# Antibody variants against a CpXC domain-containing protein

The target is a CpXC domain-containing protein.

Target sequence: MIPFENTWPYERIGQDVYVTSCPFCHAANVLLPLKLKDLSELREGVKKLLVFPCCRNKETLVDADQDYLLAGRPLRRYGKE

Starting antibody Fv, numbered sequentially along each chain: VH: QVQLQESGPGLVKPSETLSLTCTVSGFSVSKSAWHWVRQAPGKGLEWLGVISSRGDTDYNTPFTSRLTISVDTSKNQFSLKLSSVTAADTAVYYCARNGDSVILHWGQGTLVTVSS VL: EIVLTQSPDFQSVTPKEKVTITCRASQSISVYLHWYQQKPDQSPKLLIKHASTLLSGIPSRFSGSGSGTDFTLTINSLEAEDAATYYCQQDFTGLLTFGQGTKLEIK

The two are predicted to dock like this:
């Protein structure tokens, strides 16, 4: 079970995967270097290193569902910034 | 406007450590990622590495054992150390800011010559 | 590592002609390909990001296209000031790479 603090919402437009806000630097509408195949592989249990191009912070993704990218550690920082 | 300026010794002896500093003005060094890129005389651009906004580093494969990139937030600077240099490390060294998800703002470059 | 191979390495061109430079990636990089111009004794300057997005202030005679492994930079109606070396660069992975460069000269 992946804790909710380890999740981050993503959007899909055609072949592109993006986040409306970066969890690290808060940059808006960041196009992620992920292909749709990468989302399918994450659902099959393949872990993937994601580098956020806006700030070059990186996170290992361990899963994805239709709404969230799932990491092995917390992405959310409530009440801070 | 963001400005970047490389500084450091222009001459370094073989086997010693090349050390450069990039001074950033007009932007906080803690709010971006920062790159080092070099260019040997008459040659192409070679990416050396990056330090993320959280301080994580990624280095180009040939440099993983010799390169250190670090940030000094109190001076609004980031730096490069390249150990065990040879003549092959003679190049113009550029510092650069990661902006809008790309390498966007570049310093003017500084030539470092490795020679006895 | 993702290798970017540019073609040609060098091209001598007549002003006002169309110039095409290609960049091929060793594996798919989606649209994560950027183009830089470098004039002698100057720092590189970003022209195009994400294969086709022209940066503000860059003349409209520059355009980019491609996705996946094959990318093209086009200069429609070359100007004298376009004599420079052009580099492609990818950031699809955490390790960035540059192409070897294409030098354009004016005949």

None of these binders has been made or tested, and every structure and outcome is a computed prediction.

## Trial 1

Problem: Is VH N98D predicted to bind better than the starting design, worse, or the same?

Solution: Far worse. VH N98, in CDR-H3, hydrogen-bonds to the backbone of target P53 and C54 and rests against target R56. The variant cannot be placed reliably. Aspartate is similar in size but charged and lacks the amide's hydrogen-bond donor, which this backbone probably needs.

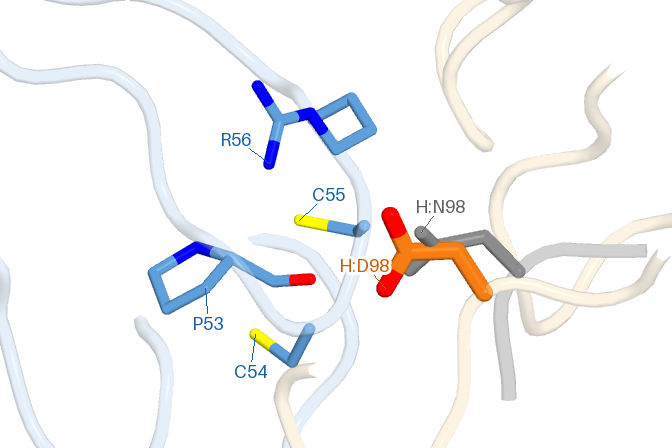
VH N98D beside target P53, C54, C55 and R56, with the old side chain gray, the new one orange and target residues blue. Dashes in these pictures mark polar contacts in a single prediction; the description keeps to bonds found in a majority of the models.

## Trial 2

Problem: Suppose VH S101L is present. Do we expect a poorer binder?

Solution: Yes, a poorer one. VH S101, also in CDR-H3, sits against target P53. With leucine the binding geometry becomes uncertain, perhaps because this spot suits a small polar side chain.

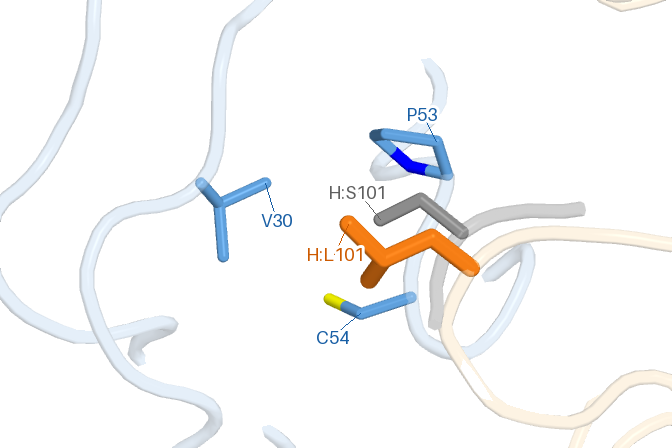
VH S101L near target V30, P53 and C54.

## Trial 3

Problem: Would VL Y32E with VL F92K hurt the predicted grip on the target?

Solution: Yes, greatly. VL Y32, in CDR-L1, covers target L31, L32 and P33 and hydrogen-bonds to the leucines' backbone. VL F92, in CDR-L3, meets target P33 and K35. No dependable complex emerges. Charges may be poor substitutes for rings on this largely nonpolar patch, though the mutations cannot be judged separately.

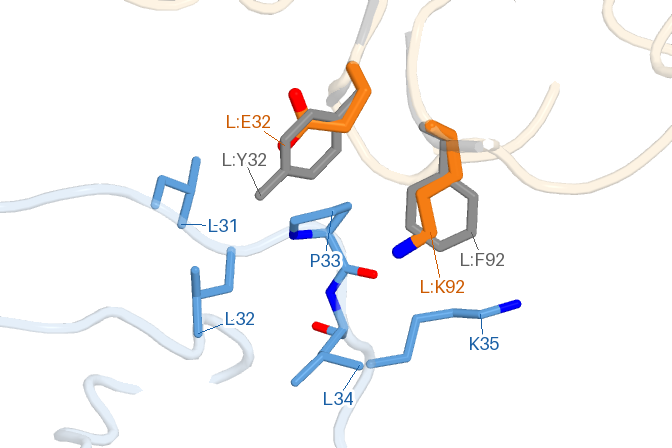
VL Y32E and F92K, overlaid on the earlier pose, with target L31 through K35.

## Trial 4

Problem: Does VH S52L make computed binding better, worse, or no different?

Solution: Much worse. VH S52, in CDR-H2, nestles against target R56 and N57 and hydrogen-bonds to the latter. Leucine has no hydroxyl and probably crowds the site, and the variant's position is left in doubt.

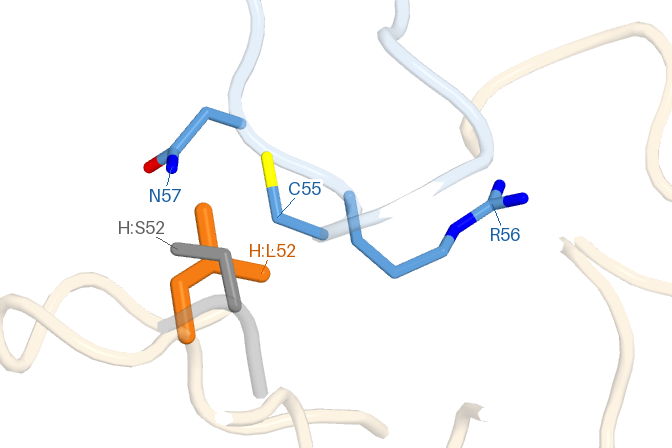
VH S52L with target C55, R56 and N57.

## Trial 5

Problem: Suppose we introduce VH N98R. Is the binder predicted to become poorer?

Solution: Yes, far poorer, with no trustworthy placement. Arginine can donate hydrogen bonds, but it is probably too long to meet the backbone of target P53 and C54 as asparagine does.

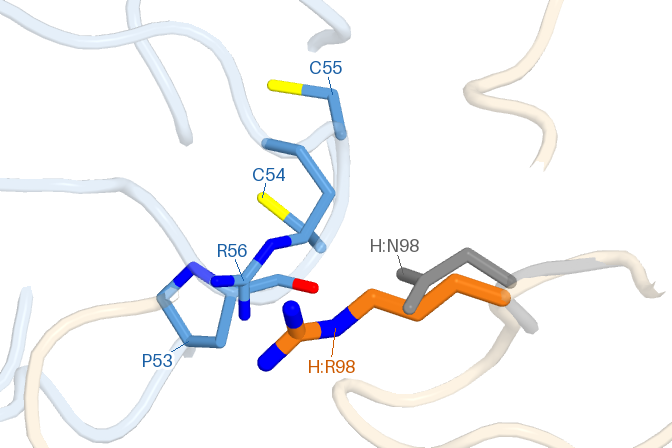
VH N98R, superimposed on the earlier pose, with target P53 through R56.

## Trial 6

Problem: Would VL F92E weaken the modelled hold on the target?

Solution: No, it improves it, and this variant becomes the best design so far. Phenylalanine lies against target P33 and K35, whereas glutamate only grazes P33. The binder shifts, however, bringing VL H50 in CDR-L2 against target L31. The benefit may come from that repositioning, since the glutamate's own contacts do not explain it.

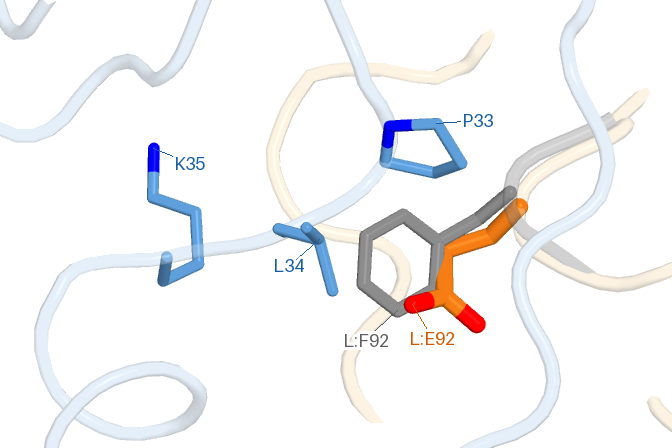
VL F92E beside target P33, L34 and K35.

## Trial 7

Problem: Should we expect VH N98I to bind better than the best design so far, worse, or the same?

Solution: Worse. Isoleucine presses against target C54 and R56 but gives up the hydrogen bonds to the target backbone. Salt bridges appear elsewhere, from VH D58 to target R56 and from VL E92 to target K35, yet they apparently cannot make up for the missing amide.

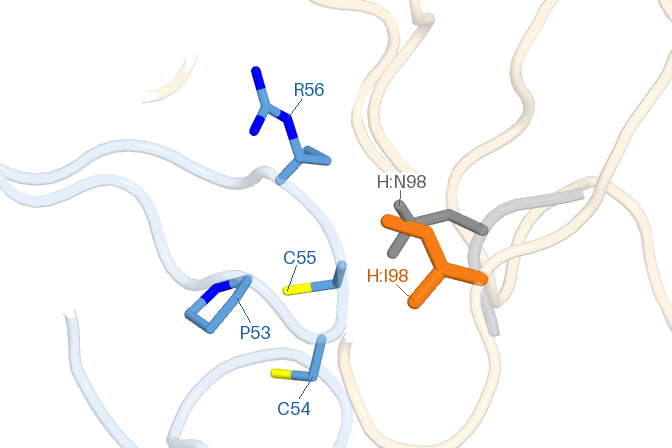
VH N98I with target P53, C54, C55 and R56.

## Trial 8

Problem: Suppose VL S30R and VL L96K are both present. Does predicted binding suffer?

Solution: Yes, severely. VL S30 in CDR-L1 just brushes target K35, as VL L96 in CDR-L3 does target R56. Both mutations put positive charge near positive target residues. Repulsion is plausible, although the modelled complex is too uncertain to show it.

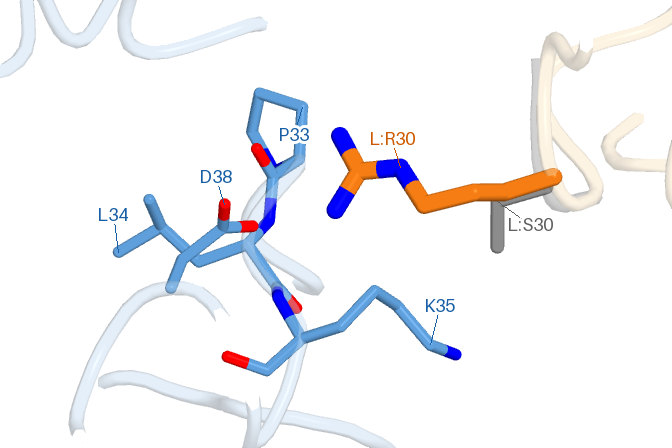
VL S30R, overlaid on the earlier pose, with target P33, L34, K35 and D38.

## Trial 9

Problem: Would combining VH R54D, VL E92F and VL L96I hurt the computed grip?

Solution: No, it improves it, and all three mutations are carried forward. VH R54, in CDR-H2, contacts target F24 and N57 but lies near the like-charged target R77. Aspartate loses the F24 contact, keeps the packing and backbone hydrogen bond with N57, and adds further hydrogen bonding to it. Nearby, VH D56 gains a salt bridge to target K58.

The restored VL F92 again meets target P33 and K35, while VL I96, like leucine, scarcely reaches target R56. Better charge matching may drive the gain, but no mutation is isolated here.

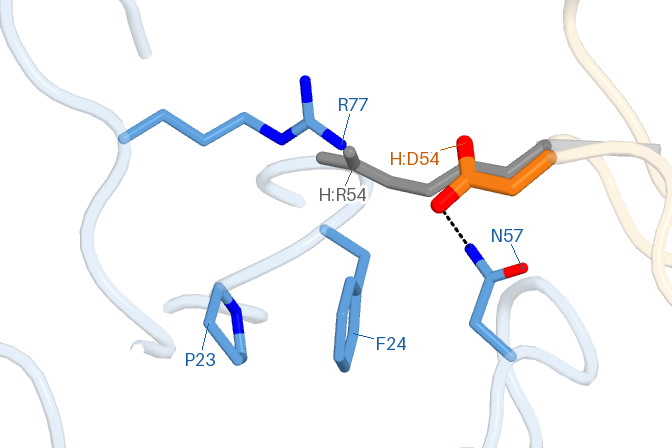
VH R54D among target P23, F24, N57 and R77.

## Trial 10

Problem: With VH S52L and VL F92Y, is predicted binding better, worse, or unchanged?

Solution: Far worse, and no clear binding mode results. Leucine removes the hydroxyl that bonds to target N57, while tyrosine adds one to the ring beside target P33 and K35. VH S52L is damaging alone in trial 4, so we learn little about the tyrosine.

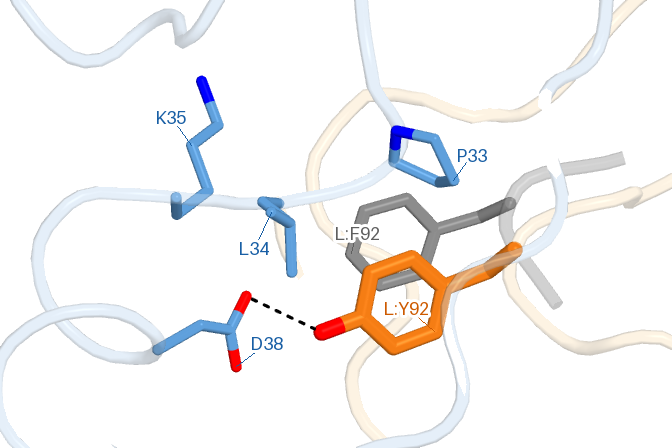
VL F92Y near target P33, L34, K35 and D38.

## Trial 11

Problem: Suppose the binder carries VH D58T and VH S101P. Do we expect it to bind more poorly?

Solution: Yes, much more poorly. Threonine cannot keep the salt bridge from VH D58, in CDR-H2, to target K58, and proline may distort CDR-H3 where serine meets target P53. Either could explain why the variant has no reliable fit.

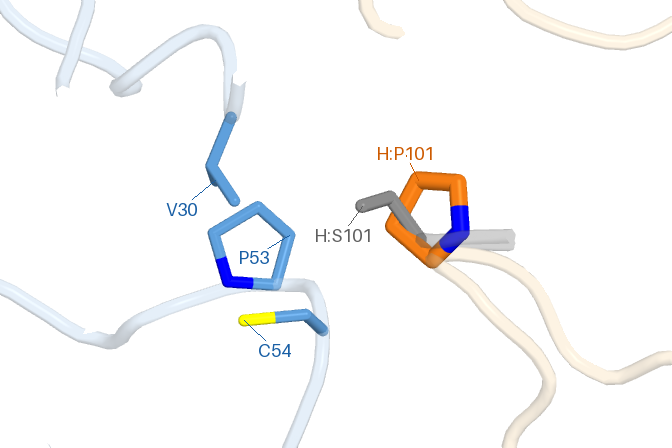
VH S101P with target V30, P53 and C54.

## Trial 12

Problem: Would VH A33M loosen the predicted hold on the target?

Solution: Yes, sharply. VH A33, in CDR-H1, tucks its methyl group against target C55 and R56. Methionine leaves the arrangement unresolved, probably because there is no room for a long side chain.

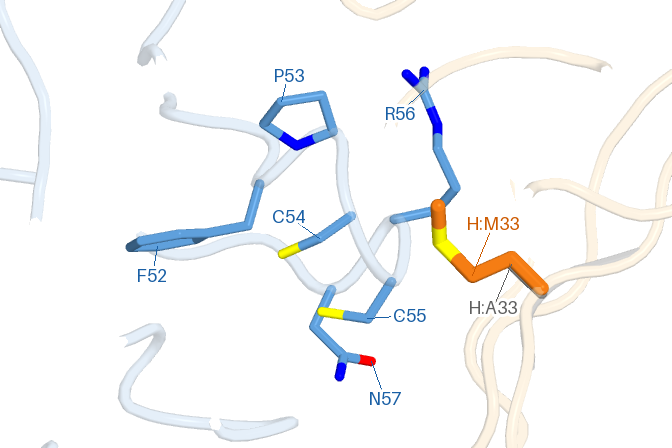
VH A33M, superimposed on the earlier pose, with target F52 through N57.

## Trial 13

Problem: Added alone to the best design so far, is VH S52L better, worse, or the same for modelled binding?

Solution: Far worse again, with no secure placement. Serine still contacts target R56 and hydrogen-bonds to target N57 in this design. The nearby VH D54 apparently does nothing to make leucine acceptable.

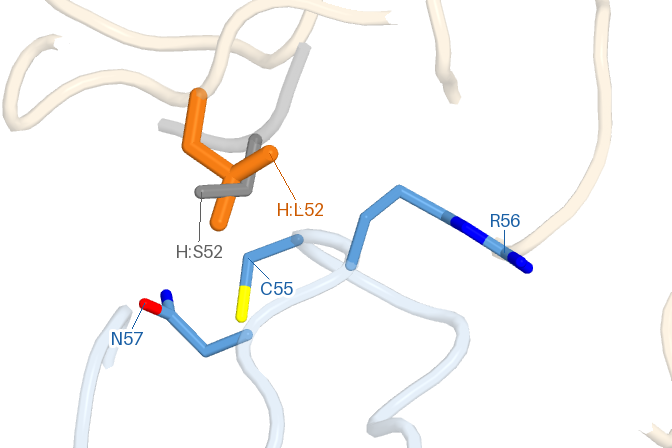
VH S52L beside target C55, R56 and N57.

## Trial 14

Problem: Suppose we pair VH H35W with VH S101W. Is a poorer binder predicted?

Solution: Yes, a far poorer one. VH H35, in CDR-H1, only skims target R56, and VH S101 adjoins target P53. Large rings might seem to offer more contact, but no convincing complex forms. One or both probably overfill the available space.

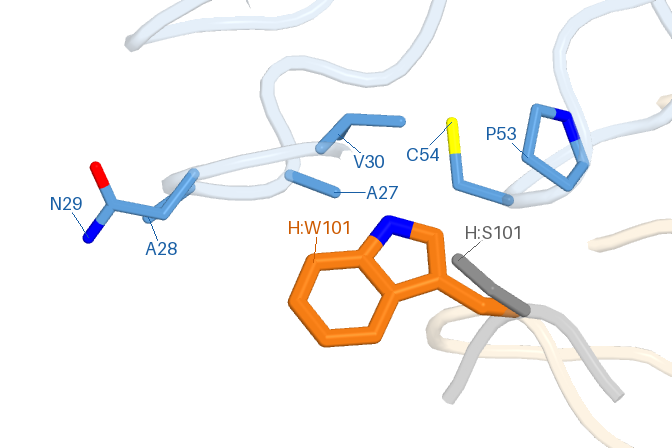
VH S101W with target A27 through V30, P53 and C54.

## Trial 15

Problem: Would VH S53R with VL Y32F hurt the expected grip?

Solution: No, it improves it greatly, and this becomes the best design so far. At VH 53 in CDR-H2, arginine loses serine's hydrogen bond to target N57, keeps the backbone-to-backbone bond with target C55, and now lies against target C25 and C55. VL F32 still covers target L31, L32 and P33, without tyrosine's hydrogen bond to the L32 backbone.

Elsewhere, packing is lost between VH A33 and target C55, and between VH S52 and target N57. Arginine's longer reach, a less polar ring on a nonpolar patch, or both may outweigh these losses.

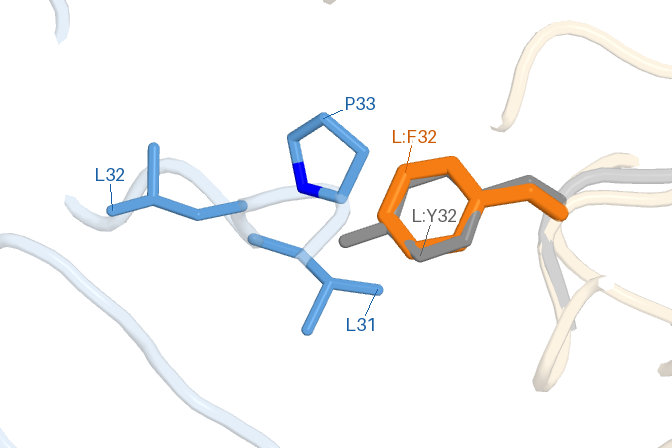
VL Y32F beside target L31, L32 and P33.

## Trial 16

Problem: Do VH A33I, VH S101T and VL T93I together make computed binding better, worse, or the same?

Solution: Much worse, and the variant's orientation is uncertain. Beforehand, VH A33 contacts target R56, VH S101 contacts target P53, and VL T93 in CDR-L3 lightly touches target R56. Crowding at VH 33 would agree with trial 12, but every one of these mutations adds bulk.

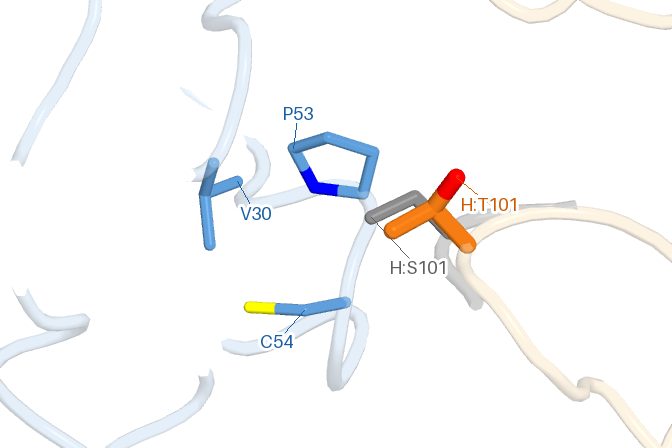
VH S101T near target V30, P53 and C54.

## Trial 17

Problem: Suppose VH S52N and VH S101L are present. Does predicted affinity fall?

Solution: Yes, steeply. VH N52 keeps serine's contact with target R56, hydrogen-bonds to its backbone and also meets target N57. VH L101 extends from target P53 to V30 and C54. These added contacts do not explain the result, though the larger side chains may cost something in strain.

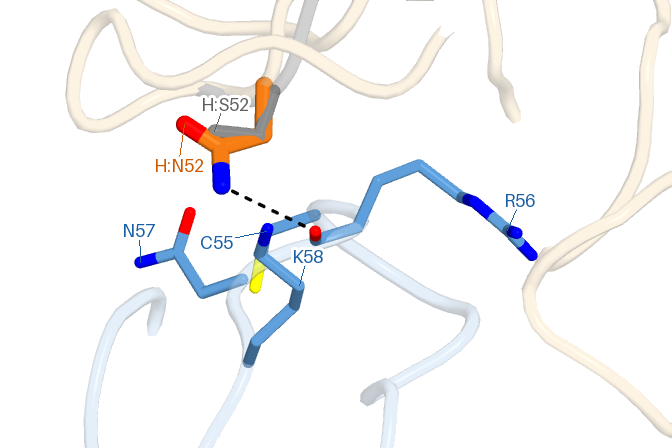
VH S52N with target C55, R56, N57 and K58.

## Trial 18

Problem: Would VH D56R with VL F92N weaken the modelled grip?

Solution: Yes, by a wide margin. At VH 56 in CDR-H2, arginine replaces the salt-bridge partner of target K58 with a like charge. Asparagine removes the ring resting on target P33, L34 and K35. Both could contribute, but the variant yields no dependable structure to inspect.

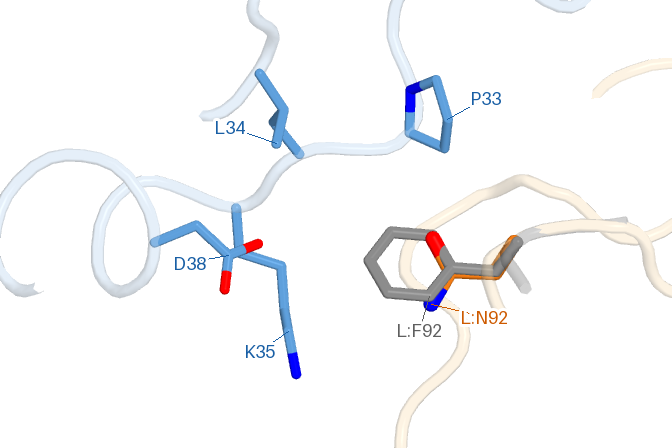
VL F92N, overlaid on the earlier pose, with target P33, L34, K35 and D38.

## What this target wants from a binder

The best design overall comes from trial 15 and is predicted to bind far better than the start. It carries VH S53R, VH R54D, VL Y32F and VL L96I.

Final sequence: VH: QVQLQESGPGLVKPSETLSLTCTVSGFSVSKSAWHWVRQAPGKGLEWLGVISRDGDTDYNTPFTSRLTISVDTSKNQFSLKLSSVTAADTAVYYCARNGDSVILHWGQGTLVTVSS VL: EIVLTQSPDFQSVTPKEKVTITCRASQSISVFLHWYQQKPDQSPKLLIKHASTLLSGIPSRFSGSGSGTDFTLTINSLEAEDAATYYCQQDFTGLITFGQGTKLEIK

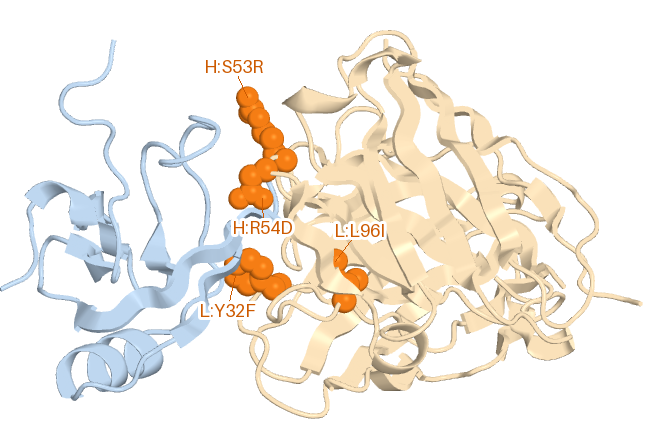
The final complex, with the target pale blue, the binder pale orange and side chains that differ from the start as orange spheres.

The predictions favor a close VH fit along target P53 through K58. That means asparagine at VH 98 to hydrogen-bond with the backbone, alanine at VH 33, and serine at VH 52 and 101. They also favor an acidic CDR-H2 edge, with VH D54 at target N57 and VH D56 and D58 at target K58, alongside VH R53 reaching target C25 and C55. The support for these last four residues comes only from combined mutations.

On VL, the favored design sets a nonpolar ring at position 32 against target L31 through P33, with VL H50 beside it. VL F92 covers target P33 through K35, although glutamate also serves there in a shifted pose.

The predictions argue against enlarging VH 33, 52 or 101, replacing VH N98 and, less certainly, adding positive charge near target K35, R56 or K58. Extra contacts alone do not assure better predicted binding.